Biochemist: An arginine sits between two leucines on a helix of our target, the calponin-homology domain of human Rho guanine nucleotide exchange factor 7. The binder is an antibody Fv, numbered sequentially along each chain.

The target sequence is: MNSAEQTVTWLITLGVLESPKKTISDPEGFLQASLKDGVVLCRLLERLLPGTIEKVYPEPRSESECLSNIREFLRGCGASLRLELLFPPSQPPQHLVTTILLSASTFDANDLYQGQNFNKVLSSLVTLNKVTA

The starting design is: VH: QVQLVQSGAEVKKPGASVKVSCKASGYTRTLRMINWMRQAPGQGLEWMGWIDIHRGYSTYADKFQGRVTFTLDTSISTAYMELSRLRSDDTAVYYCARLGFLPDSEDPVLDIWGQGTLVTVSS VL: DVVMTQSPLSLPVTLGQPASISCRSSQSVVDSDGDSLLHWYLQKPGQSPQLLIYLASNRFSGVPDRFSGSGSGTDFTLKISRVEAEDVGVYYCMQMLPGRITFGQGTKLEIK

Computed backbone of the complex, before any changes:
């Protein structure tokens, strides 16, 4: 099972992505289309780190609303990583949350929305899957 | 709009404990990370520590280690600070404050503060 | 711990005149990104502290233009170009280097 198939399966198992009714012939294309509006990404981050997402357009009606959702996900990842760095635990070395957040902050919104560098998005999600299992 | 509303003033005797509540109004998600400060009469602000719900633990300033406990009840959006073995020099206004994120930045800052809770410790 | 030292501790000012408050840290408060993790708060009489300036020089939302912050590394300044009656209170600098938060002693601004 390739990385895109594994990522789709993971997101469905988490309950943040609806299960497709038919076999997916293009898992990477399906994943980009499913993530493009940023809603699933915000649900993912809220599931992994509750209280991190502040505002989301749940049914975005424009490019700018979709980009806002994707940027809210990226902002949430960066902000959460910053909190980990500024307020480290007094009893290290628990770094799972830090690893999650570093992995998720490696792309920008147009890597996803325009599809110009979707491999960064996929690589980030693959890493998130591996460290959250 | 997010606000932090703290419990009312308390009067305690030396040796007792006090538990101050800090309730977020609006969103249940606003209590991700809470800092506690205090301010003795006529004195400056003093940081007591923080609690982080995601990592499931707290850090306390050295001065309060062993006497203070932070807890969080996410079901009612409320953080608690309990200080035990009270002394007269624990008389202060106690504040909770959330870490909010700056516009244009990923840096957190104490952007929203509770109104303060006066705790008076006297014989 | 990082010690934050404010001066002056008491600042009587005539209405409409400028005011300046100094804050010095015992070590650099610059993070790995080059940001100074230094913030300024105002505590008006009978109120909780409120954020004025973040990251040394940025005004927080709703803070009047007469407030400005400057400095880097260990030496920081808060300036009020024209003091108004509503500016009365105690001003604190605060640092947020990893692990701990510390405040300056406070500067009490009063109208004389």
């Amino acid at each position: 099972m390739n990385s895109a198939e594994q990522t789709v399966t993971w997101l469905i198992t988490l309950g943040v992505l609806e299960s497709p009714k038919k076999t997916i012939s293009d898992p990477e294309g399906f994943l980009q289309a499913s993530l493009k509006d940023g809603v699933v990404l915000c649900r993912l981050l809220e599931r992994l780190l509750p209280g991190t997402i502040e505002k989301v357009y749940p049914e975005p009606r424009s490019e700018s609303e979709c980009l806002s959702n994707i940027r809210e996900f990226l902002r949430g990842c960066g902000a959460s990583l910053r909190l980990e760095l500024l307020f480290p635990p007094s009893q290290p070395p628990q770094h799972l949350v830090t690893t999650i957040l570093l992995s998720a902050s490696t792309f920008d919104a147009n890597d996803l929305y325009q599809g110009q560098n979707f491999n960064k998005v996929l690589s980030s999600l693959v890493t998130l899957n591996k460290v959250t299992a | 709009q997010v606000q932090l509303v703290q419990s009312g003033a308390e009067v305690k005797k030396p040796g007792a404990s006090v538990k101050v509540s800090c309730k977020a109004s609006g969103y249940t998600r606003t209590l991700r990370m809470i800092n506690w400060m205090r301010q003795a009469p006529g004195q400056g602000l003093e940081w007591m520590g923080w609690i982080d719900i995601h990592r499931g633990y707290s850090t306390y300033a050295d001065k309060f280690q062993g006497r203070v406990t932070f807890t969080l009840d996410t079901s009612i959006s409320t953080a608690y600070m309990e200080l035990s073995r009270l002394r007269s020099d624990d008389t202060a206004v106690y504040y909770c404050a959330r870490l909010g994120f700056l516009p244009d930045s990923e840096d957190p800052v104490l952007d929203i503060w509770g109104q303060g809770t006066l705790v008076t410790v006297s014989s | 711990d990082v010690v934050m030292t404010q001066s002056p501790l008491s600042l009587p000012v005539t209405l409409g005149q400028p005011a300046s408050i100094s804050c010095r840290s015992s070590q650099s408060v610059v993070d790995s990104d080059g940001d100074s993790l230094l913030h300024w708060y105002l505590q008006k009489p009978g109120q909780s502290p409120q954020l004025l300036i973040y990251l040394a020089s940025n005004r927080f939302s709703g803070v009047p233009d007469r407030f400005s912050g400057s400095g880097s590394g260990t030496d920081f300044t808060l300036k009020i170009s024209r003091v108004e009656a509503e500016d009365v209170g105690v001003y604190y600098c605060m640092q947020m280097l990893p692990g701990r938060i510390t405040f300056g002693q406070g500067t009490k601004l009063e109208i004389k």

How are its variants judged?

Structural biologist: Every structure and outcome is computed rather than measured, and reflects how favorable a predicted interface looks. Each variant is compared with the current lead, the best design up to that point.

Biochemist: What comes of E to I at heavy-chain position 106, with D to Y at light-chain position 33?

Structural biologist: This variant scores far above the start and becomes the current lead. The starting design has no reliable placement on the target. Now heavy-chain I106 lies against target R75, G78 and A79, while light-chain Y33 meets target R82 and L85. This helical surface seems to suit greasy side chains, though the comparison cannot apportion the credit.

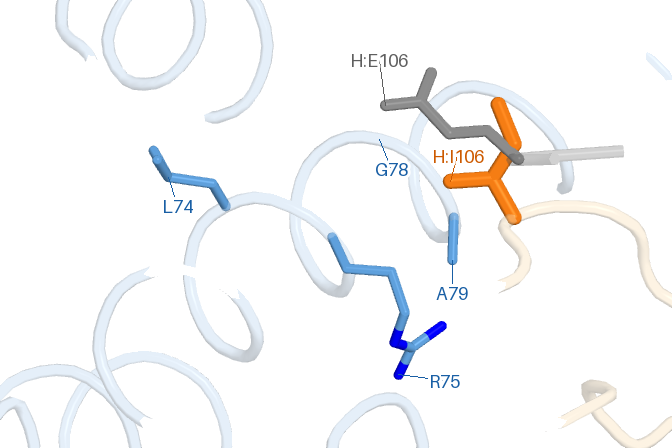
E to I at heavy-chain position 106 near target R75, G78 and A79, with the old side chain gray, the new one orange and target residues blue. These views use one predicted model apiece and draw its polar contacts as dashes; the text counts only contacts that most of the models share.

Biochemist: And P to K at light-chain position 98?

Structural biologist: It ranks about the same, so proline stays. Proline rests on target L85 and L86, whereas lysine only grazes L86. A new salt bridge between heavy-chain D104 and target K55 may help offset the lost packing.

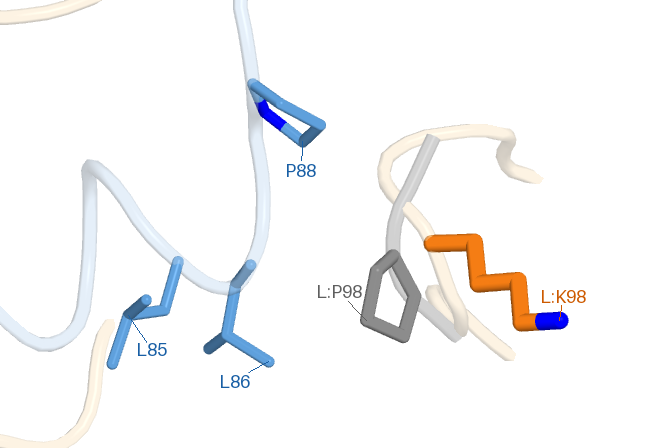
P to K at light-chain position 98, beside target L85, L86 and P88.

Biochemist: What about two heavy-chain changes, L to M at position 99 and P to D at position 108?

Structural biologist: Computed binding goes down sharply, and neither is kept. In the current lead, the leucine contacts target L83 and F87, and the proline contacts target R82, L83 and L86. The variant cannot be placed with confidence. Putting a charge among leucines or loosening CDR-H3 could be responsible, but so could the methionine.

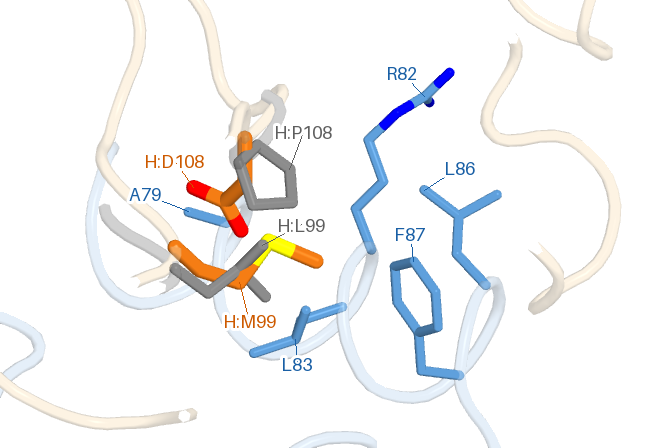
L to M at heavy-chain position 99 and P to D at 108, with target R82, L83, L86 and F87.

Biochemist: How does T to G at heavy-chain position 30 fare?

Structural biologist: The predicted effect is neutral, and threonine remains. It only brushes target E46 and G51, and glycine is similarly peripheral at target G51, I53 and E54. This side chain seems to contribute little here.

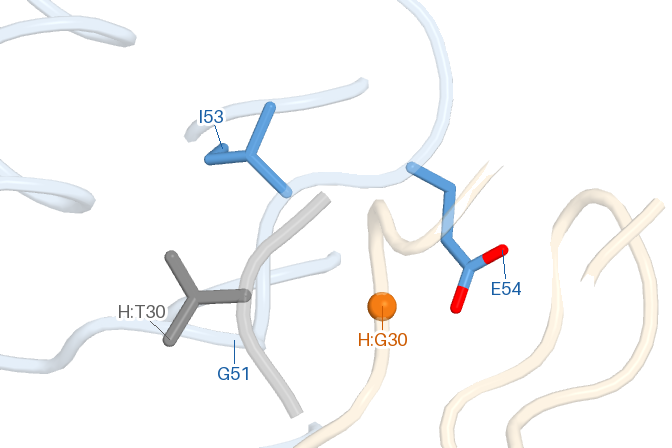
T to G at heavy-chain position 30 near target G51, I53 and E54, with the old binder overlaid on the new pose.

Biochemist: Suppose we reverse an earlier change, with Y to D at light-chain position 33?

Structural biologist: That ranks worse, so tyrosine stays. Its packing against target R82 and L85 shrinks to a faint contact with R82, which also loses its salt bridge to light-chain D35. Aspartate might look like the natural partner for arginine, but this position apparently benefits more from a broad ring.

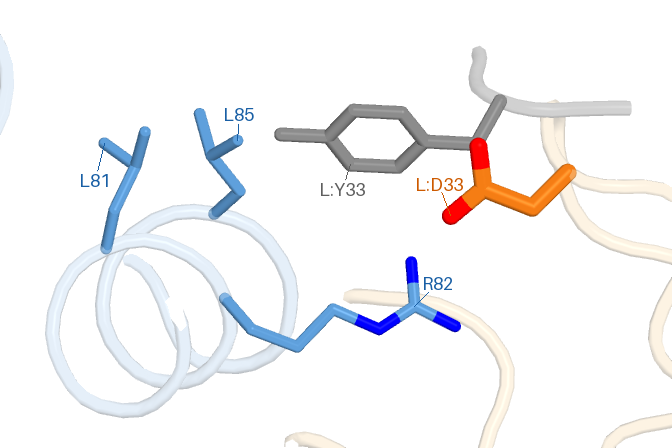
Y to D at light-chain position 33, beside target L81, R82 and L85.

Biochemist: What does R to Q at heavy-chain position 32 do?

Structural biologist: The variant is predicted to bind better and takes over as the current lead. Arginine leans on target G51 and L83. Glutamine keeps the L83 contact and hydrogen-bonds to the G51 backbone, so a shorter, neutral amide may fit this target loop more neatly. Heavy-chain I106 also gains a backbone hydrogen bond to target R82.

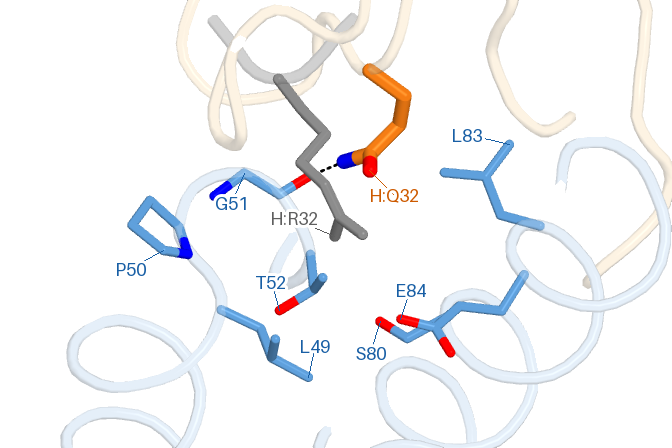
R to Q at heavy-chain position 32, with target P50, G51 and L83.

Biochemist: And F to W at heavy-chain position 101, combined with P to K at light-chain position 98?

Structural biologist: The pair scores below the current lead and is dropped. Tryptophan adds target T52 to phenylalanine's contacts with target A79 and L83, while lysine loosens the contact with target L86. Heavy-chain I106 loses its hold on target R82. Since the lysine alone is neutral in an earlier background, I suspect the bulkier ring.

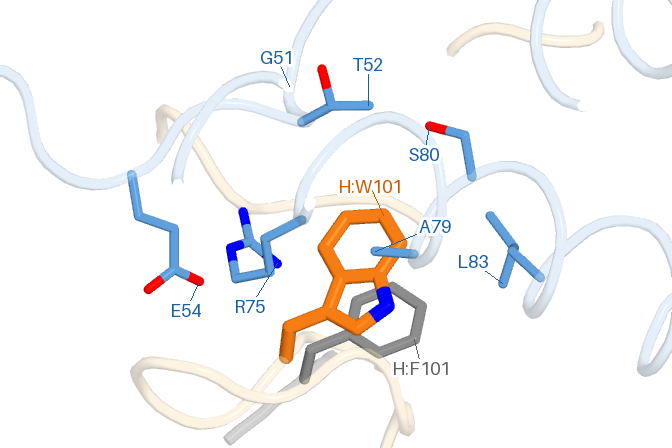
F to W at heavy-chain position 101, near target T52, A79 and L83.

Biochemist: What happens with D to R at heavy-chain position 52?

Structural biologist: Computed binding goes up slightly, and arginine is carried forward. Aspartate hardly reaches target L83, but arginine lies against it and forms a salt bridge with target E84. Length and positive charge plausibly both help, although heavy-chain H54 loses a hydrogen bond to the target P50 backbone.

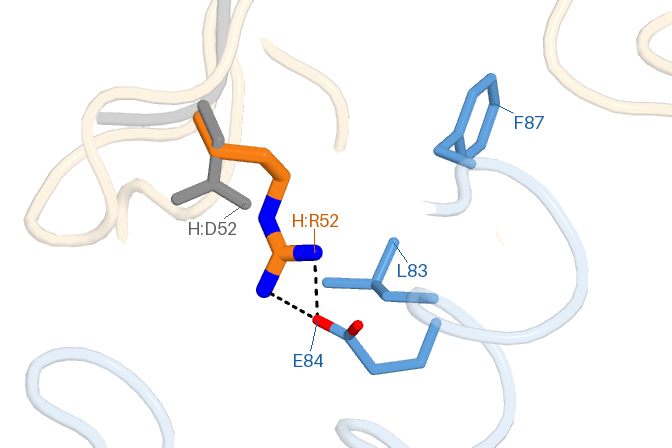
D to R at heavy-chain position 52, with target L83, E84 and F87.

Biochemist: How about two light-chain changes, Y to A at position 33 and D to Q at position 35?

Structural biologist: The predicted effect is negative, so both are discarded. Tyrosine packs against target R82 and aspartate pairs with its charge. Alanine makes no consistent contact, and glutamine only skims the arginine. Weakening both interactions probably explains the decline.

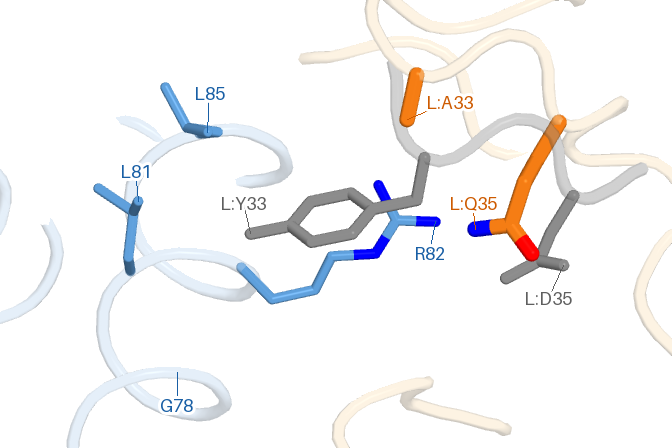
Y to A at light-chain position 33 and D to Q at 35, near target R82 and L85.

Biochemist: What of W to Y at heavy-chain position 50, with S to Y at light-chain position 32?

Structural biologist: This variant ranks better and becomes the current lead. Either ring at heavy-chain position 50 contacts target F87, while light-chain Y32 covers target L85, which serine scarcely reaches. Heavy-chain Y57 also gains contact with target P88. Fuller coverage of this hydrophobic stretch may be the benefit, from either change or both.

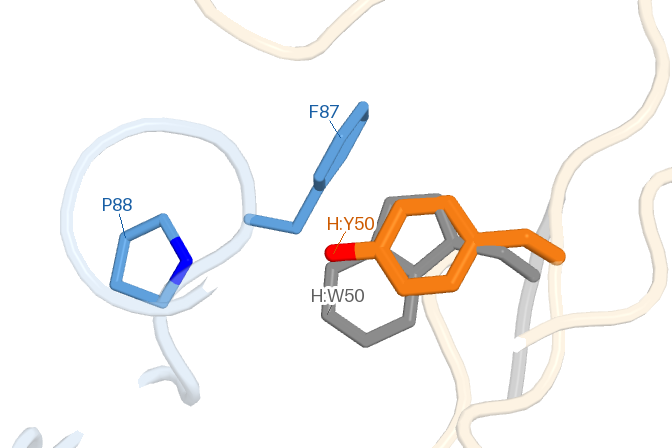
W to Y at heavy-chain position 50, beside target F87 and P88.

Biochemist: And I to Q at heavy-chain position 106?

Structural biologist: It is predicted to bind far worse, so isoleucine stays. Glutamine retains contact with target G78 and A79 and the backbone hydrogen bond to target R82, but no longer packs against R75 or R82. That second arginine also loses its contacts with heavy-chain D107 and light-chain Y33. Glycine and alanine leave a shallow patch on a helix, which a branched hydrocarbon probably fills better than an amide.

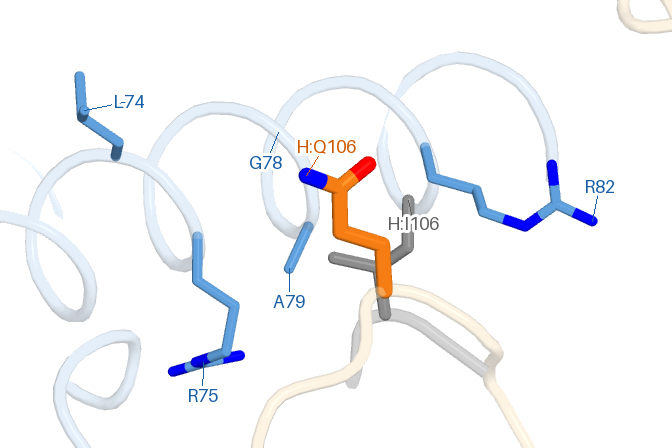
I to Q at heavy-chain position 106, with target R75, G78, A79 and R82.

Biochemist: What follows from D to Y at heavy-chain position 104, plus M to L at light-chain position 96?

Structural biologist: Computed binding is essentially unchanged, and neither is adopted. Tyrosine removes a like-charge approach to target E72, contacts target E54 and K55, and makes a backbone hydrogen bond to E54. Leucine meets target F87 as methionine does. The contacts look improved, so they do not explain the tie.

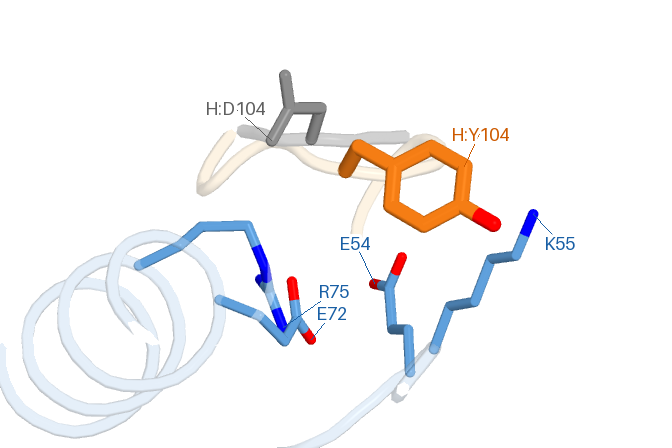
D to Y at heavy-chain position 104, near target E54, K55 and E72.

Biochemist: How does H to L at heavy-chain position 54 compare?

Structural biologist: It scores below the current lead, which keeps histidine. Both side chains sit against target P50. Heavy-chain T30 loses contact with target E54, but other contacts appear, leaving no clear cause.

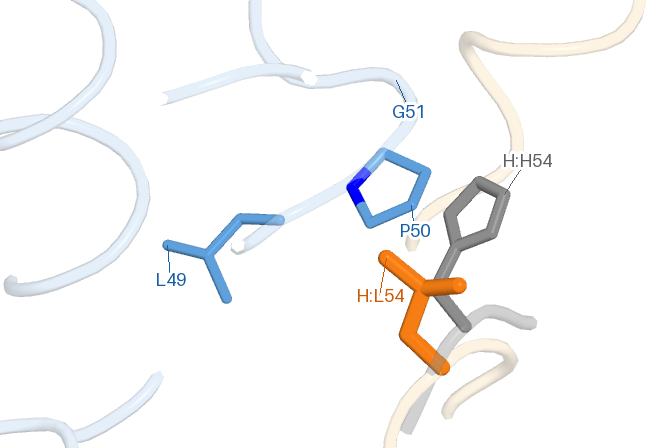
H to L at heavy-chain position 54, beside target L49, P50 and G51.

Biochemist: What about I to D at heavy-chain position 106, with Y to D at light-chain position 33?

Structural biologist: The variant ranks worse and is set aside. Heavy-chain D106 keeps the backbone hydrogen bond to target R82 but none of isoleucine's packing, and light-chain D33 makes only glancing contact with that arginine. Extra negative charge apparently cannot replace the packing. Why the drop is milder than with glutamine at heavy-chain position 106 is unclear.

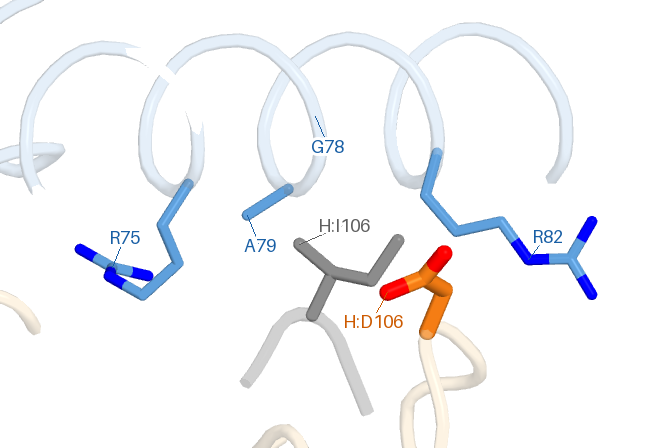
I to D at heavy-chain position 106, with target R75, G78, A79 and R82.

Biochemist: And H to I at heavy-chain position 54, with Y to S at light-chain position 32?

Structural biologist: Computed binding goes down, so the current lead stands. Isoleucine contacts target L49 instead of P50, and serine largely gives up target L85. Heavy-chain Q32 also comes away from target L83. Either change could be costly, and this variant does not separate them.

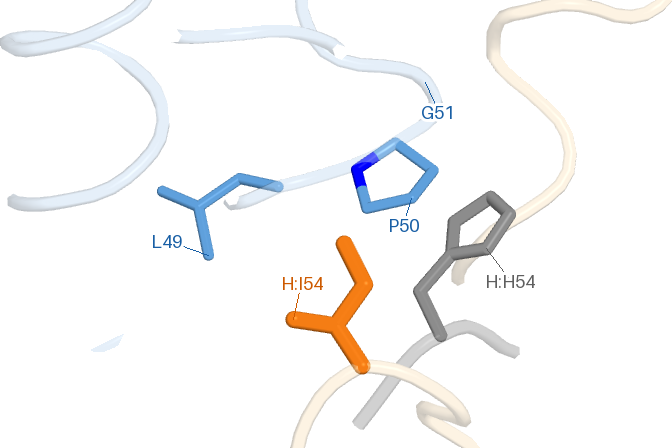
H to I at heavy-chain position 54, near target L49, P50 and G51.

Biochemist: What do M to W at light-chain position 96 and G to W at light-chain position 99 do?

Structural biologist: Their predicted effect is strongly negative, and both are rejected. Light-chain W96 keeps methionine's contact with target F87. Where glycine just grazes target L86 and F87, light-chain W99 rests on target P88 and hydrogen-bonds to its backbone. However, heavy-chain I106 loses its backbone hydrogen bond to target R82. Two large rings may push the binder out of position despite adding contacts.

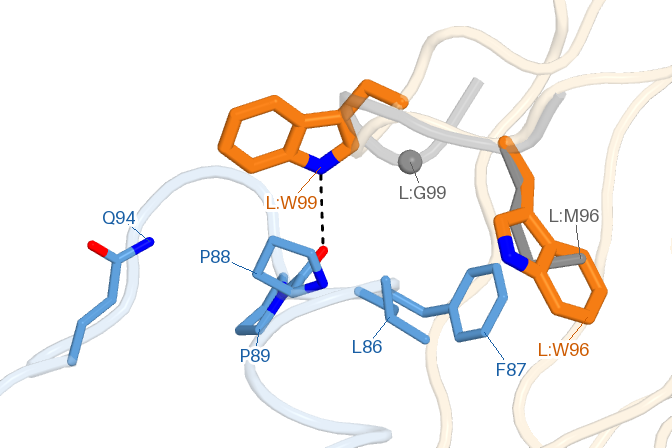
M to W at light-chain position 96 and G to W at 99 near target L86, F87 and P88, with the old binder overlaid on the new pose.

Biochemist: How about Y to R at heavy-chain position 57?

Structural biologist: It is predicted to bind worse, so tyrosine is retained. Tyrosine lies against target P88 and P89 and hydrogen-bonds to the target F87 backbone. Arginine keeps only P89 of these and bonds to target S90. Aromatic rings stack well on prolines, which may be the advantage lost.

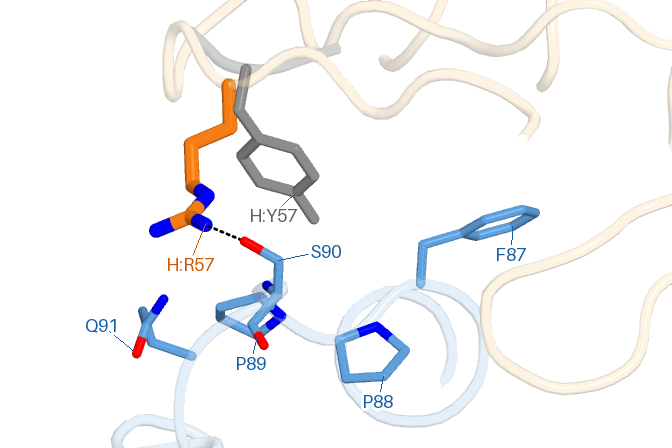
Y to R at heavy-chain position 57, with target F87, P88, P89 and S90.

Biochemist: And Y to W at heavy-chain position 50?

Structural biologist: That reversal ranks worse, so tyrosine stays, now with evidence of its own contribution. Both rings contact target F87, but with tryptophan, heavy-chain Y57 loses target P88. The smaller ring may leave its neighbor room to settle.

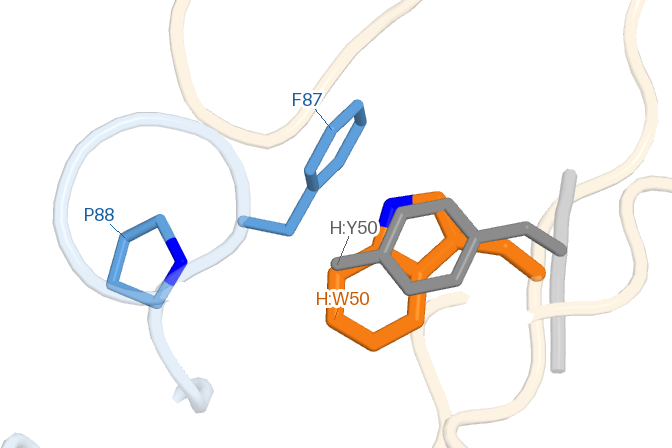
Y to W at heavy-chain position 50, beside target F87 and P88.

Biochemist: Which design is best overall?

Structural biologist: The one carrying heavy-chain Q32, Y50, R52 and I106 with light-chain Y32 and Y33. It scores far above the start, although its predicted interface is only moderately confident.

Its sequence is: VH: QVQLVQSGAEVKKPGASVKVSCKASGYTRTLQMINWMRQAPGQGLEWMGYIRIHRGYSTYADKFQGRVTFTLDTSISTAYMELSRLRSDDTAVYYCARLGFLPDSIDPVLDIWGQGTLVTVSS VL: DVVMTQSPLSLPVTLGQPASISCRSSQSVVDYYGDSLLHWYLQKPGQSPQLLIYLASNRFSGVPDRFSGSGSGTDFTLKISRVEAEDVGVYYCMQMLPGRITFGQGTKLEIK

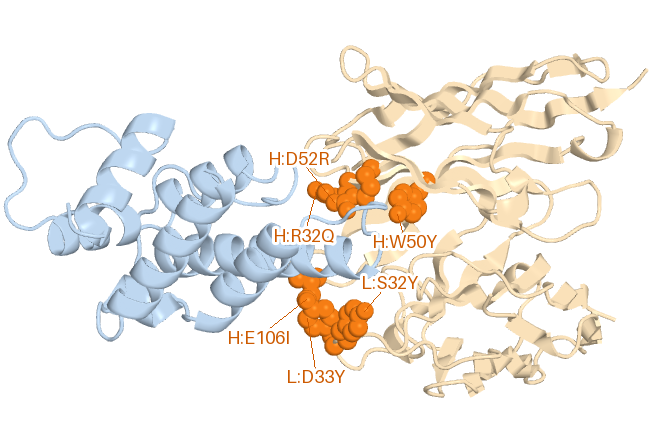
The whole final complex, with the target pale blue, the binder pale orange and side chains that differ from the start as orange spheres.

Biochemist: So what does this target want from a binder?

Structural biologist: The predictions favor surrounding target R82 with both packing and charge. Heavy-chain I106 and P108 and light-chain Y33 lie against it, while heavy-chain D107 and light-chain D31 and D35 supply salt bridges. The strongest single preference is for a hydrophobic side chain at heavy-chain position 106, over target G78 and A79.

Along the target's hydrophobic stretch, they favor tyrosines: heavy-chain Y50 on target F87, heavy-chain Y57 on target P88 and P89, and, less certainly, light-chain Y32 on target L85. They also favor a neutral amide at heavy-chain position 32 for the target G51 backbone, histidine at heavy-chain position 54 beside target P50 and, slightly, arginine at heavy-chain position 52 for target E84.

They disfavor trading the packing around target R82 for acids or amides, putting aliphatic side chains at heavy-chain position 54, and crowding the interface with tryptophans, even when that adds contacts.